# Mutational Analysis of a Nanobody Interface on a PqqD Family Peptide Modification Chaperone

The target was a bacterial PqqD family peptide modification chaperone, possibly one domain of a longer protein.

Target sequence: MGKLTRNPSVNWRVETHREERALEALLDPEREGEDLETGTVGTVTLLSDGVMHQLNLMGGEIWKLCDGSLDRNGILDSLMQTFEADRQTVKEDLDEFLSDMIRRGLMHEGK

Starting nanobody, numbered sequentially along the chain shown: QVQLQESGGGLVQAGGSLRLSCAASGNVDIRKRMGWYRQAPGKEREFVAAIVGGVVTQYADSVKGRFTISRDNAKNTVYLQMNSLKPEDTAVYYCASGGDRYWGQGTQVTVSS

All structures and binding effects described here were computed with a model; none were measured in the laboratory.

## CDR2 along the Target Strand

The first candidate carried Thr57Leu, in CDR2 of the binder. In the starting design, which served as the first baseline, Thr57 packed against the target's Gly39. It also paired backbone to backbone with the target's strand residue Gln54, and its side chain hydrogen-bonded to the Gln54 backbone. The mutation was predicted to weaken binding strongly, and the baseline was kept. The model gave no reliable placement for Leu57. A likely factor is that leucine's nonpolar side chain cannot form the hydrogen bond made by threonine.

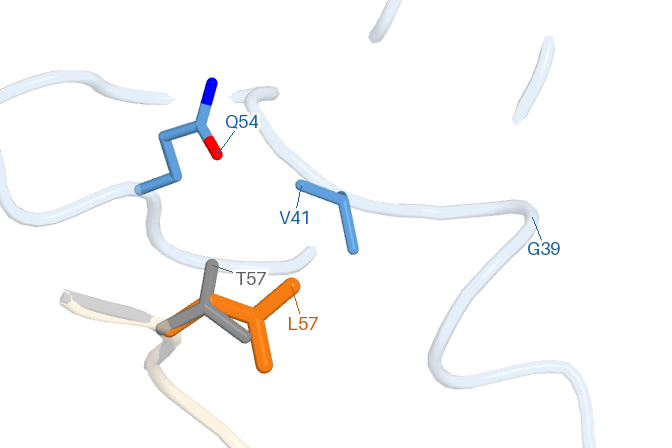
Close-up of Thr57Leu, with the old side chain in gray, the new one in orange and the target's Gly39, Val41 and Gln54 in blue. Here and below, any dashes link polar atoms that lie close in one sampled model; some don't hold up in repeat predictions, and the text doesn't count them.

Two positions further on, Tyr59 paired through its backbone with the target's Met52 and packed against that residue. Tyr59Trp enlarged the aromatic side chain. Predicted binding was reduced, and the baseline stood. No dependable pose emerged, so the new contacts are unknown; the extra bulk of tryptophan may have been hard to accommodate.

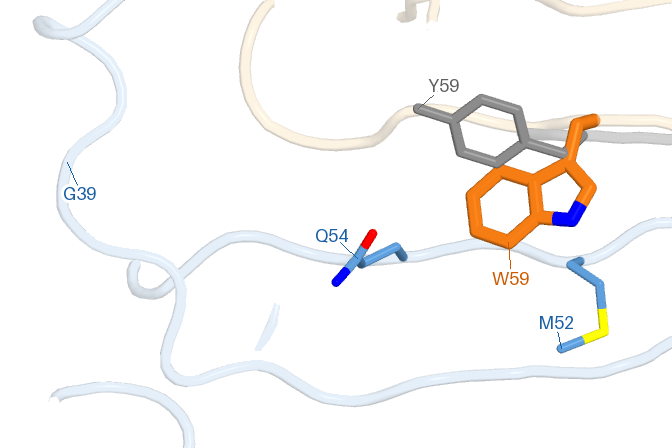
Close-up of Tyr59Trp with the target's Gly39, Met52 and Gln54.

Tyr59Ser changed the same residue in the opposite direction, replacing a large aromatic ring with a small polar group. This candidate was predicted to bind far worse than the unchanged baseline. Its interface was not modelled with confidence, but serine offers much less surface to pack against the target's Met52, which probably contributed.

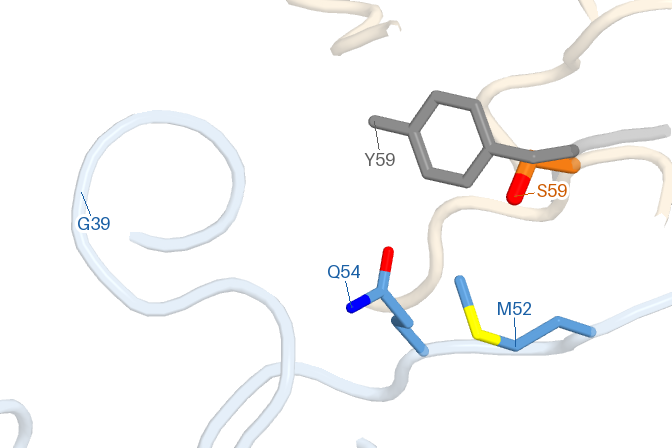
Close-up of Tyr59Ser with the target's Gly39, Met52 and Gln54.

Val55 of the binder sat where the target's strand gives way to a helix. It shared a backbone pairing with the target's Asn56 and packed against Met58, Gly59 and Phe97. Val55His placed a larger, polar ring there. A large predicted loss followed, and the mutation was not carried forward. The pose was too uncertain to show what His55 touched, though a polar side chain would be expected to suit the nonpolar Met58 and Phe97 less well than valine.

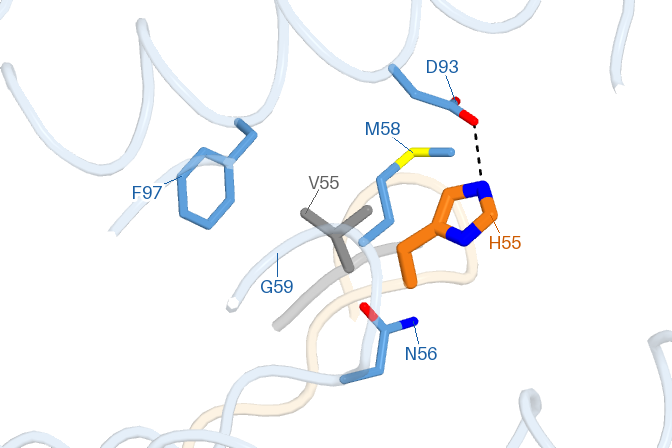
Close-up of Val55His with the target's Asn56, Met58, Gly59, Asp93 and Phe97.

Thr57Val returned to the position facing the target's Gly39 and Gln54. Valine is close to threonine in size but lacks its hydroxyl group. The mutation was expected to hurt binding, though less severely than Thr57Leu had, and the baseline remained in place. Again the model offered no trustworthy contacts. The loss of the side-chain hydrogen bond to Gln54 is a plausible cause.

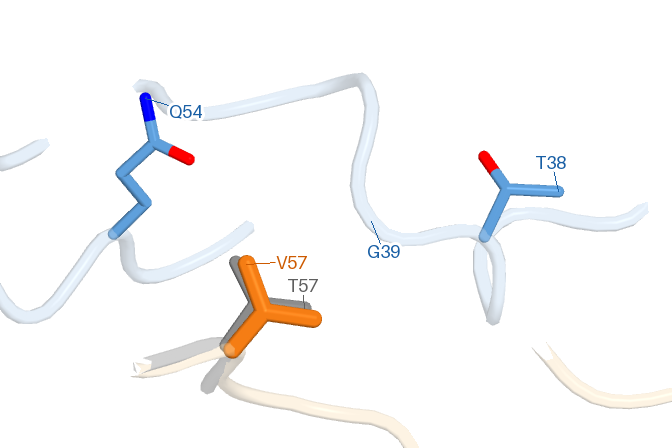
Close-up of Thr57Val with the target's Thr38, Gly39 and Gln54.

Tyr59His kept a ring beside the target's Met52, but a smaller and more polar one. It was predicted to weaken binding greatly, so Tyr59 was retained. With no settled pose, the cause can only be inferred: histidine supplies less nonpolar surface than tyrosine for packing on methionine.

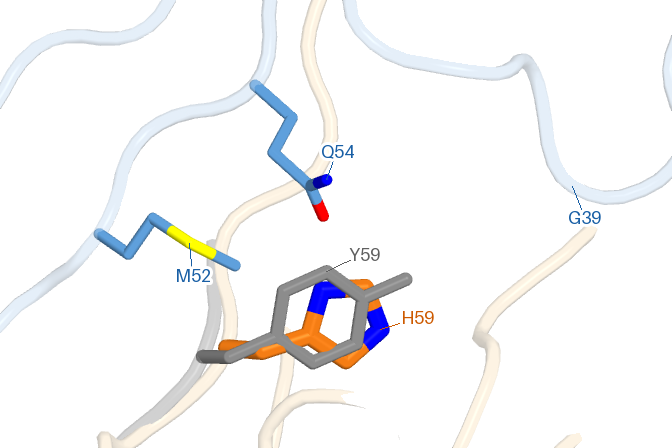
Close-up of Tyr59His with the target's Gly39, Met52 and Gln54.

## CDR1 and CDR2 at the Acidic Helix

Asp29, in CDR1, made no steady contact with the target. Asp29Asn removed its negative charge while nearly preserving its size. Predicted binding was improved, and the mutant became the new baseline. Asn29 did not touch the target either, and two contacts elsewhere disappeared: the salt bridge from the binder's Arg31 to the target's Glu92, and the side-chain hydrogen bond from Thr57 to the Gln54 backbone. The contacts therefore do not explain the gain. One possibility is weaker long-range repulsion from the target's acidic helix, which carries Glu92, Asp93 and Glu96.

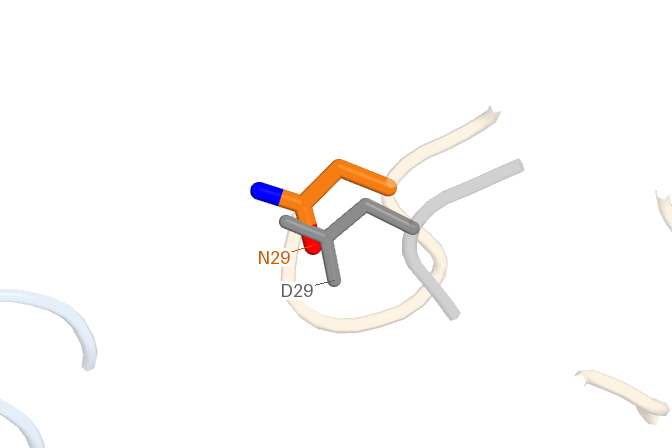
Close-up of Asp29Asn, with no target residue close enough to be drawn.

The next candidate combined Val56Asn + Thr57Leu. Val56 had packed against the target's His53, Leu55 and Phe97, while Thr57 now held only its backbone pairing with Gln54. Together the mutations were predicted to strengthen binding, and both were carried forward. Asn56 kept all of its predecessor's packing and added a hydrogen bond to His53; Leu57 kept the backbone pairing. Elsewhere, Val55 gained packing on the target's Asn56, while Arg33 lost a backbone hydrogen bond to Glu96. The new polar contact with His53 may have helped, but the pair was not separated. Thr57Leu alone had done badly in the starting design, which also still had Asp29.

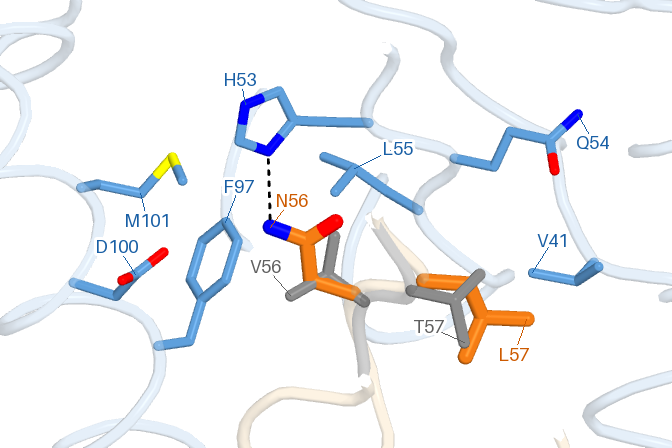
Close-up of Val56Asn + Thr57Leu with the target's Val41, His53, Gln54, Leu55, Phe97, Asp100 and Met101.

In CDR1, Arg31 now formed a salt bridge with the target's Asp93. Arg31Tyr exchanged this positive charge for a neutral aromatic ring. The candidate was predicted to bind worse, leaving the baseline unchanged. Tyr31 made only slight contact with the target's Glu92, and the binder's Gln58 lost its hydrogen bond to His53. The simplest explanation is that tyrosine cannot replace a salt bridge to an acidic residue.

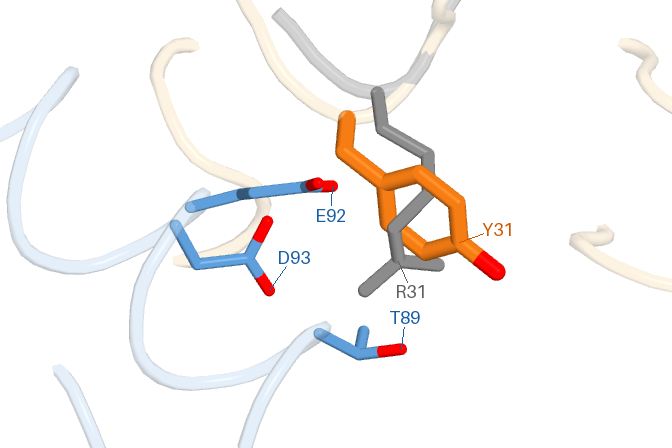
Close-up of Arg31Tyr with the target's Thr89, Glu92 and Asp93.

Val52, in CDR2, packed against the target's Glu96 and Asp100. Val52Ile made this side chain slightly larger. Even so, a large loss was predicted, and Val52 was kept. Ile52 still packed on Asp100 but no longer on Glu96. Arg31, Leu57 and Thr68 of the binder gained contacts with the target's Thr89, Gln54 and Thr40, respectively. Against this, Phe47 lost its packing on Val51, and Gln58 lost its packing on Val51 and His53. The added bulk may have shifted the loop at the expense of these neighbours.

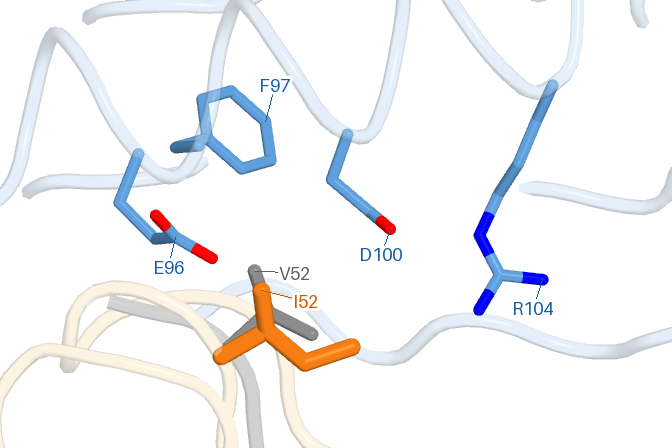
Close-up of Val52Ile with the target's Glu96, Phe97, Asp100 and Arg104.

Arg31Tyr + Gln58Tyr altered both CDR loops. Arg31 held the salt bridge to Asp93, while Gln58 packed on the target's Val51 and His53 and hydrogen-bonded to His53, Asp100 and Arg104. The double mutant was predicted to bind much worse, and neither mutation was adopted. Its pose was unreliable. Since Arg31Tyr alone had produced a smaller loss, Gln58Tyr probably added to the damage, perhaps because tyrosine cannot reproduce glutamine's set of hydrogen bonds.

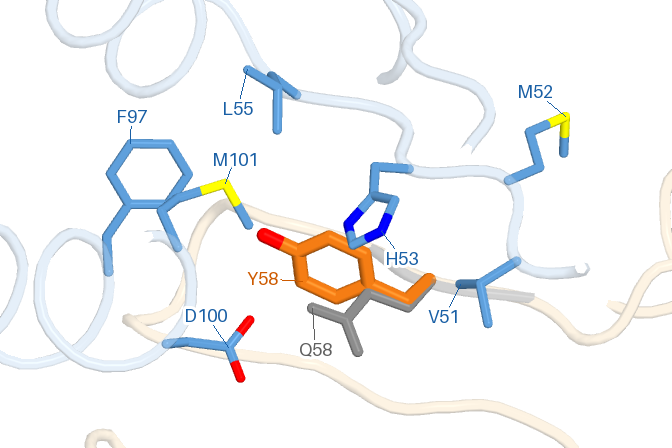
Close-up of Gln58Tyr, laid onto the earlier design's pose, with the target's Val51, Met52, His53, Leu55, Phe97, Asp100 and Met101.

## The CDR2 Tip and Its Flanks

Asn56 hydrogen-bonded to the target's His53 and packed on His53, Leu55 and Phe97. Asn56Asp kept the shape but introduced a negative charge. Binding was predicted to improve, and Asp56 entered the baseline. All the contacts of Asn56 persisted, although the new charge lay near the target's Asp100, normally an unfavourable arrangement. Lys32 gained a salt bridge to Glu96 and Leu57 gained packing on Gln54, while Gln58 lost its hydrogen bond to His53. The added salt bridge may have outweighed the nearby like charge.

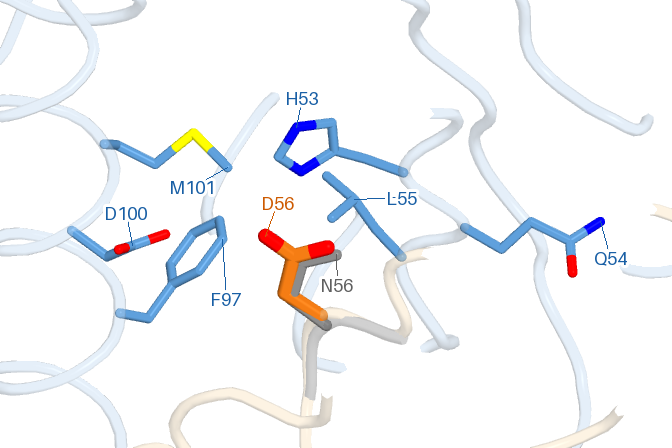
Close-up of Asn56Asp with the target's His53, Gln54, Leu55, Phe97, Asp100 and Met101.

Leu57 now packed on the target's Thr40 and Gln54 and kept its backbone pairing with Gln54. Leu57Asn made the side chain polar. The predicted loss was large, and Leu57 stayed. No firm contacts could be assigned to Asn57. In this context, the lost nonpolar surface is a reasonable explanation.

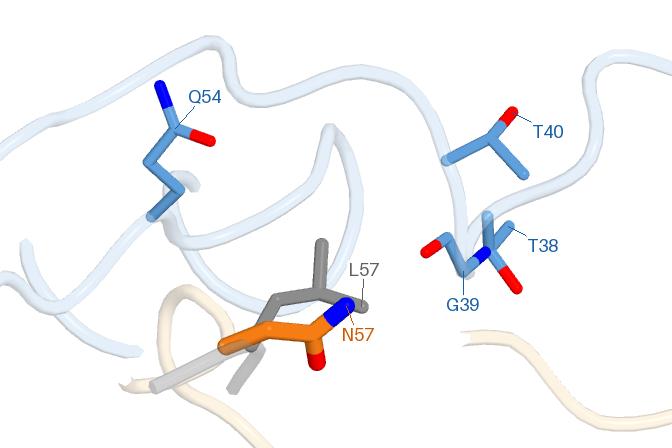
Close-up of Leu57Asn, laid onto the earlier design's pose, with the target's Thr38, Gly39, Thr40 and Gln54.

Gly54 contributed a backbone hydrogen bond to the target's Asn56. Gly54Arg added a long, positively charged side chain. This was predicted to weaken binding severely, and the baseline was retained. Arg54 preserved the backbone bond and packed on Asp93, and Asp61 gained packing on Gly50. However, Arg31 lost packing on Thr89, Lys32 lost its salt bridge to Glu96, and Leu57 lost packing on Gln54. Bulk at this position may have disturbed the neighbouring contacts.

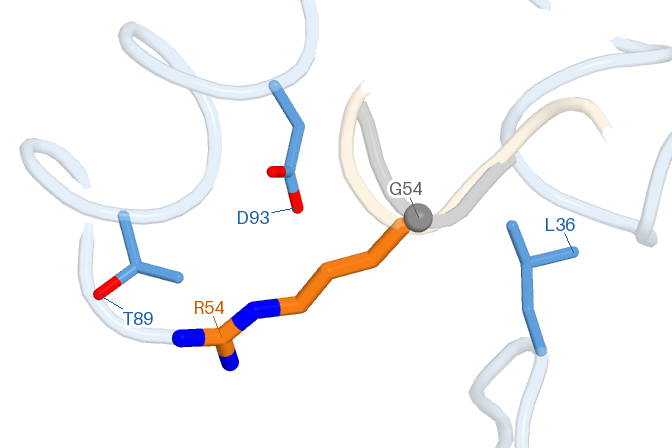
Close-up of Gly54Arg with the target's Leu36, Thr89 and Asp93.

Leu57Thr restored the starting residue in the changed surroundings, replacing the side chain that packed on Thr40 and Gln54. Predicted binding was reduced, so leucine was kept. Thr57 retained the backbone pairing and regained its side-chain hydrogen bond to the Gln54 backbone, but the packing disappeared, as did Gln58's hydrogen bond to Arg104. Here, leucine's nonpolar surface seemed to be worth more than threonine's hydrogen bond.

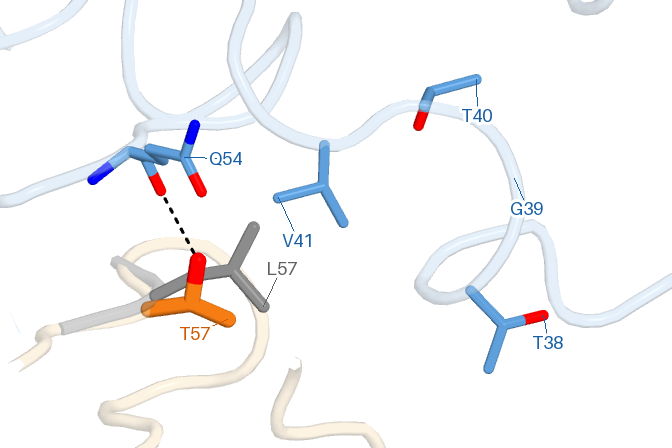
Close-up of Leu57Thr with the target's Thr38, Gly39, Thr40, Val41 and Gln54.

Gly53Lys + Tyr59Ile changed both ends of the CDR2 segment. Gly53 had only grazed the target's Asp93 and Glu96, whereas Tyr59 paired with Met52 and packed on Met52 and Gln54. The combination was predicted to bind far worse, and the baseline was unchanged. Lys53 packed on both acidic residues and formed a salt bridge with Asp93. Ile59 kept the backbone pairing and the Met52 packing but lost Gln54. Leu57 and Asp61 gained packing on Val41 and Gly50, while Arg31 lost Thr89, Lys32 lost its salt bridge to Glu96, and Val55 lost Asn56. The loss of tyrosine's aromatic ring may have contributed, but the two mutations were not tested apart.

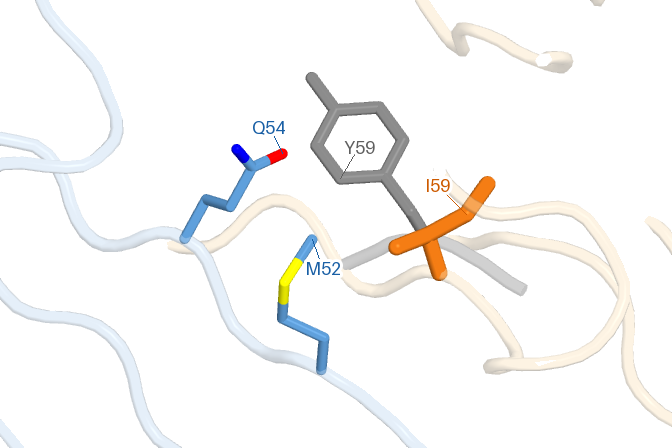
Close-up of Tyr59Ile with the target's Met52 and Gln54.

The best design overall was therefore the one completed by Asn56Asp. It differed from the start by Asp29Asn + Val56Asp + Thr57Leu, and its predicted improvement over the start was large.

Final nanobody: QVQLQESGGGLVQAGGSLRLSCAASGNVNIRKRMGWYRQAPGKEREFVAAIVGGVDLQYADSVKGRFTISRDNAKNTVYLQMNSLKPEDTAVYYCASGGDRYWGQGTQVTVSS

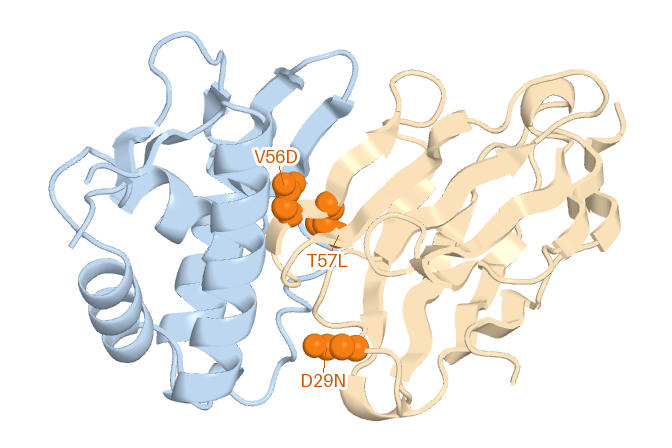
The whole final complex, with the target in pale blue, the binder in pale orange and the side chains that differ from the start as orange spheres.

## What This Target Wants from a Binder

The predictions favor a CDR2 that pairs with the target's strand and adjoining loop, from Met52 to Asn56, while CDR1 supplies positive charge to the acidic helix. Tyrosine is preferred at position 59: tryptophan, serine and histidine each lowered predicted binding, and isoleucine did so alongside Gly53Lys. Valine is favored at positions 52 and 55, where isoleucine and histidine, respectively, were costly. Position 54 favors glycine over arginine, despite the acidic residues nearby.

Position 56 favors a compact polar side chain that can reach His53, with aspartate predicted to be better than asparagine. Position 57 depends on its surroundings. Leucine was unfavorable in the starting design, yet it was preferred over threonine and asparagine once Asn29 and Asp56 were present. Arginine at position 31 suits Asp93, and glutamine at position 58 appears valuable, though its replacement was tested only together with Arg31Tyr. At position 29, the predictions favor neutral asparagine over aspartate, for reasons the contacts leave open.

The predictions thus advise against adding bulk at positions 52 and 54, removing the positive charge at position 31, or replacing Tyr59. They also suggest retesting position 57 whenever its neighbours change.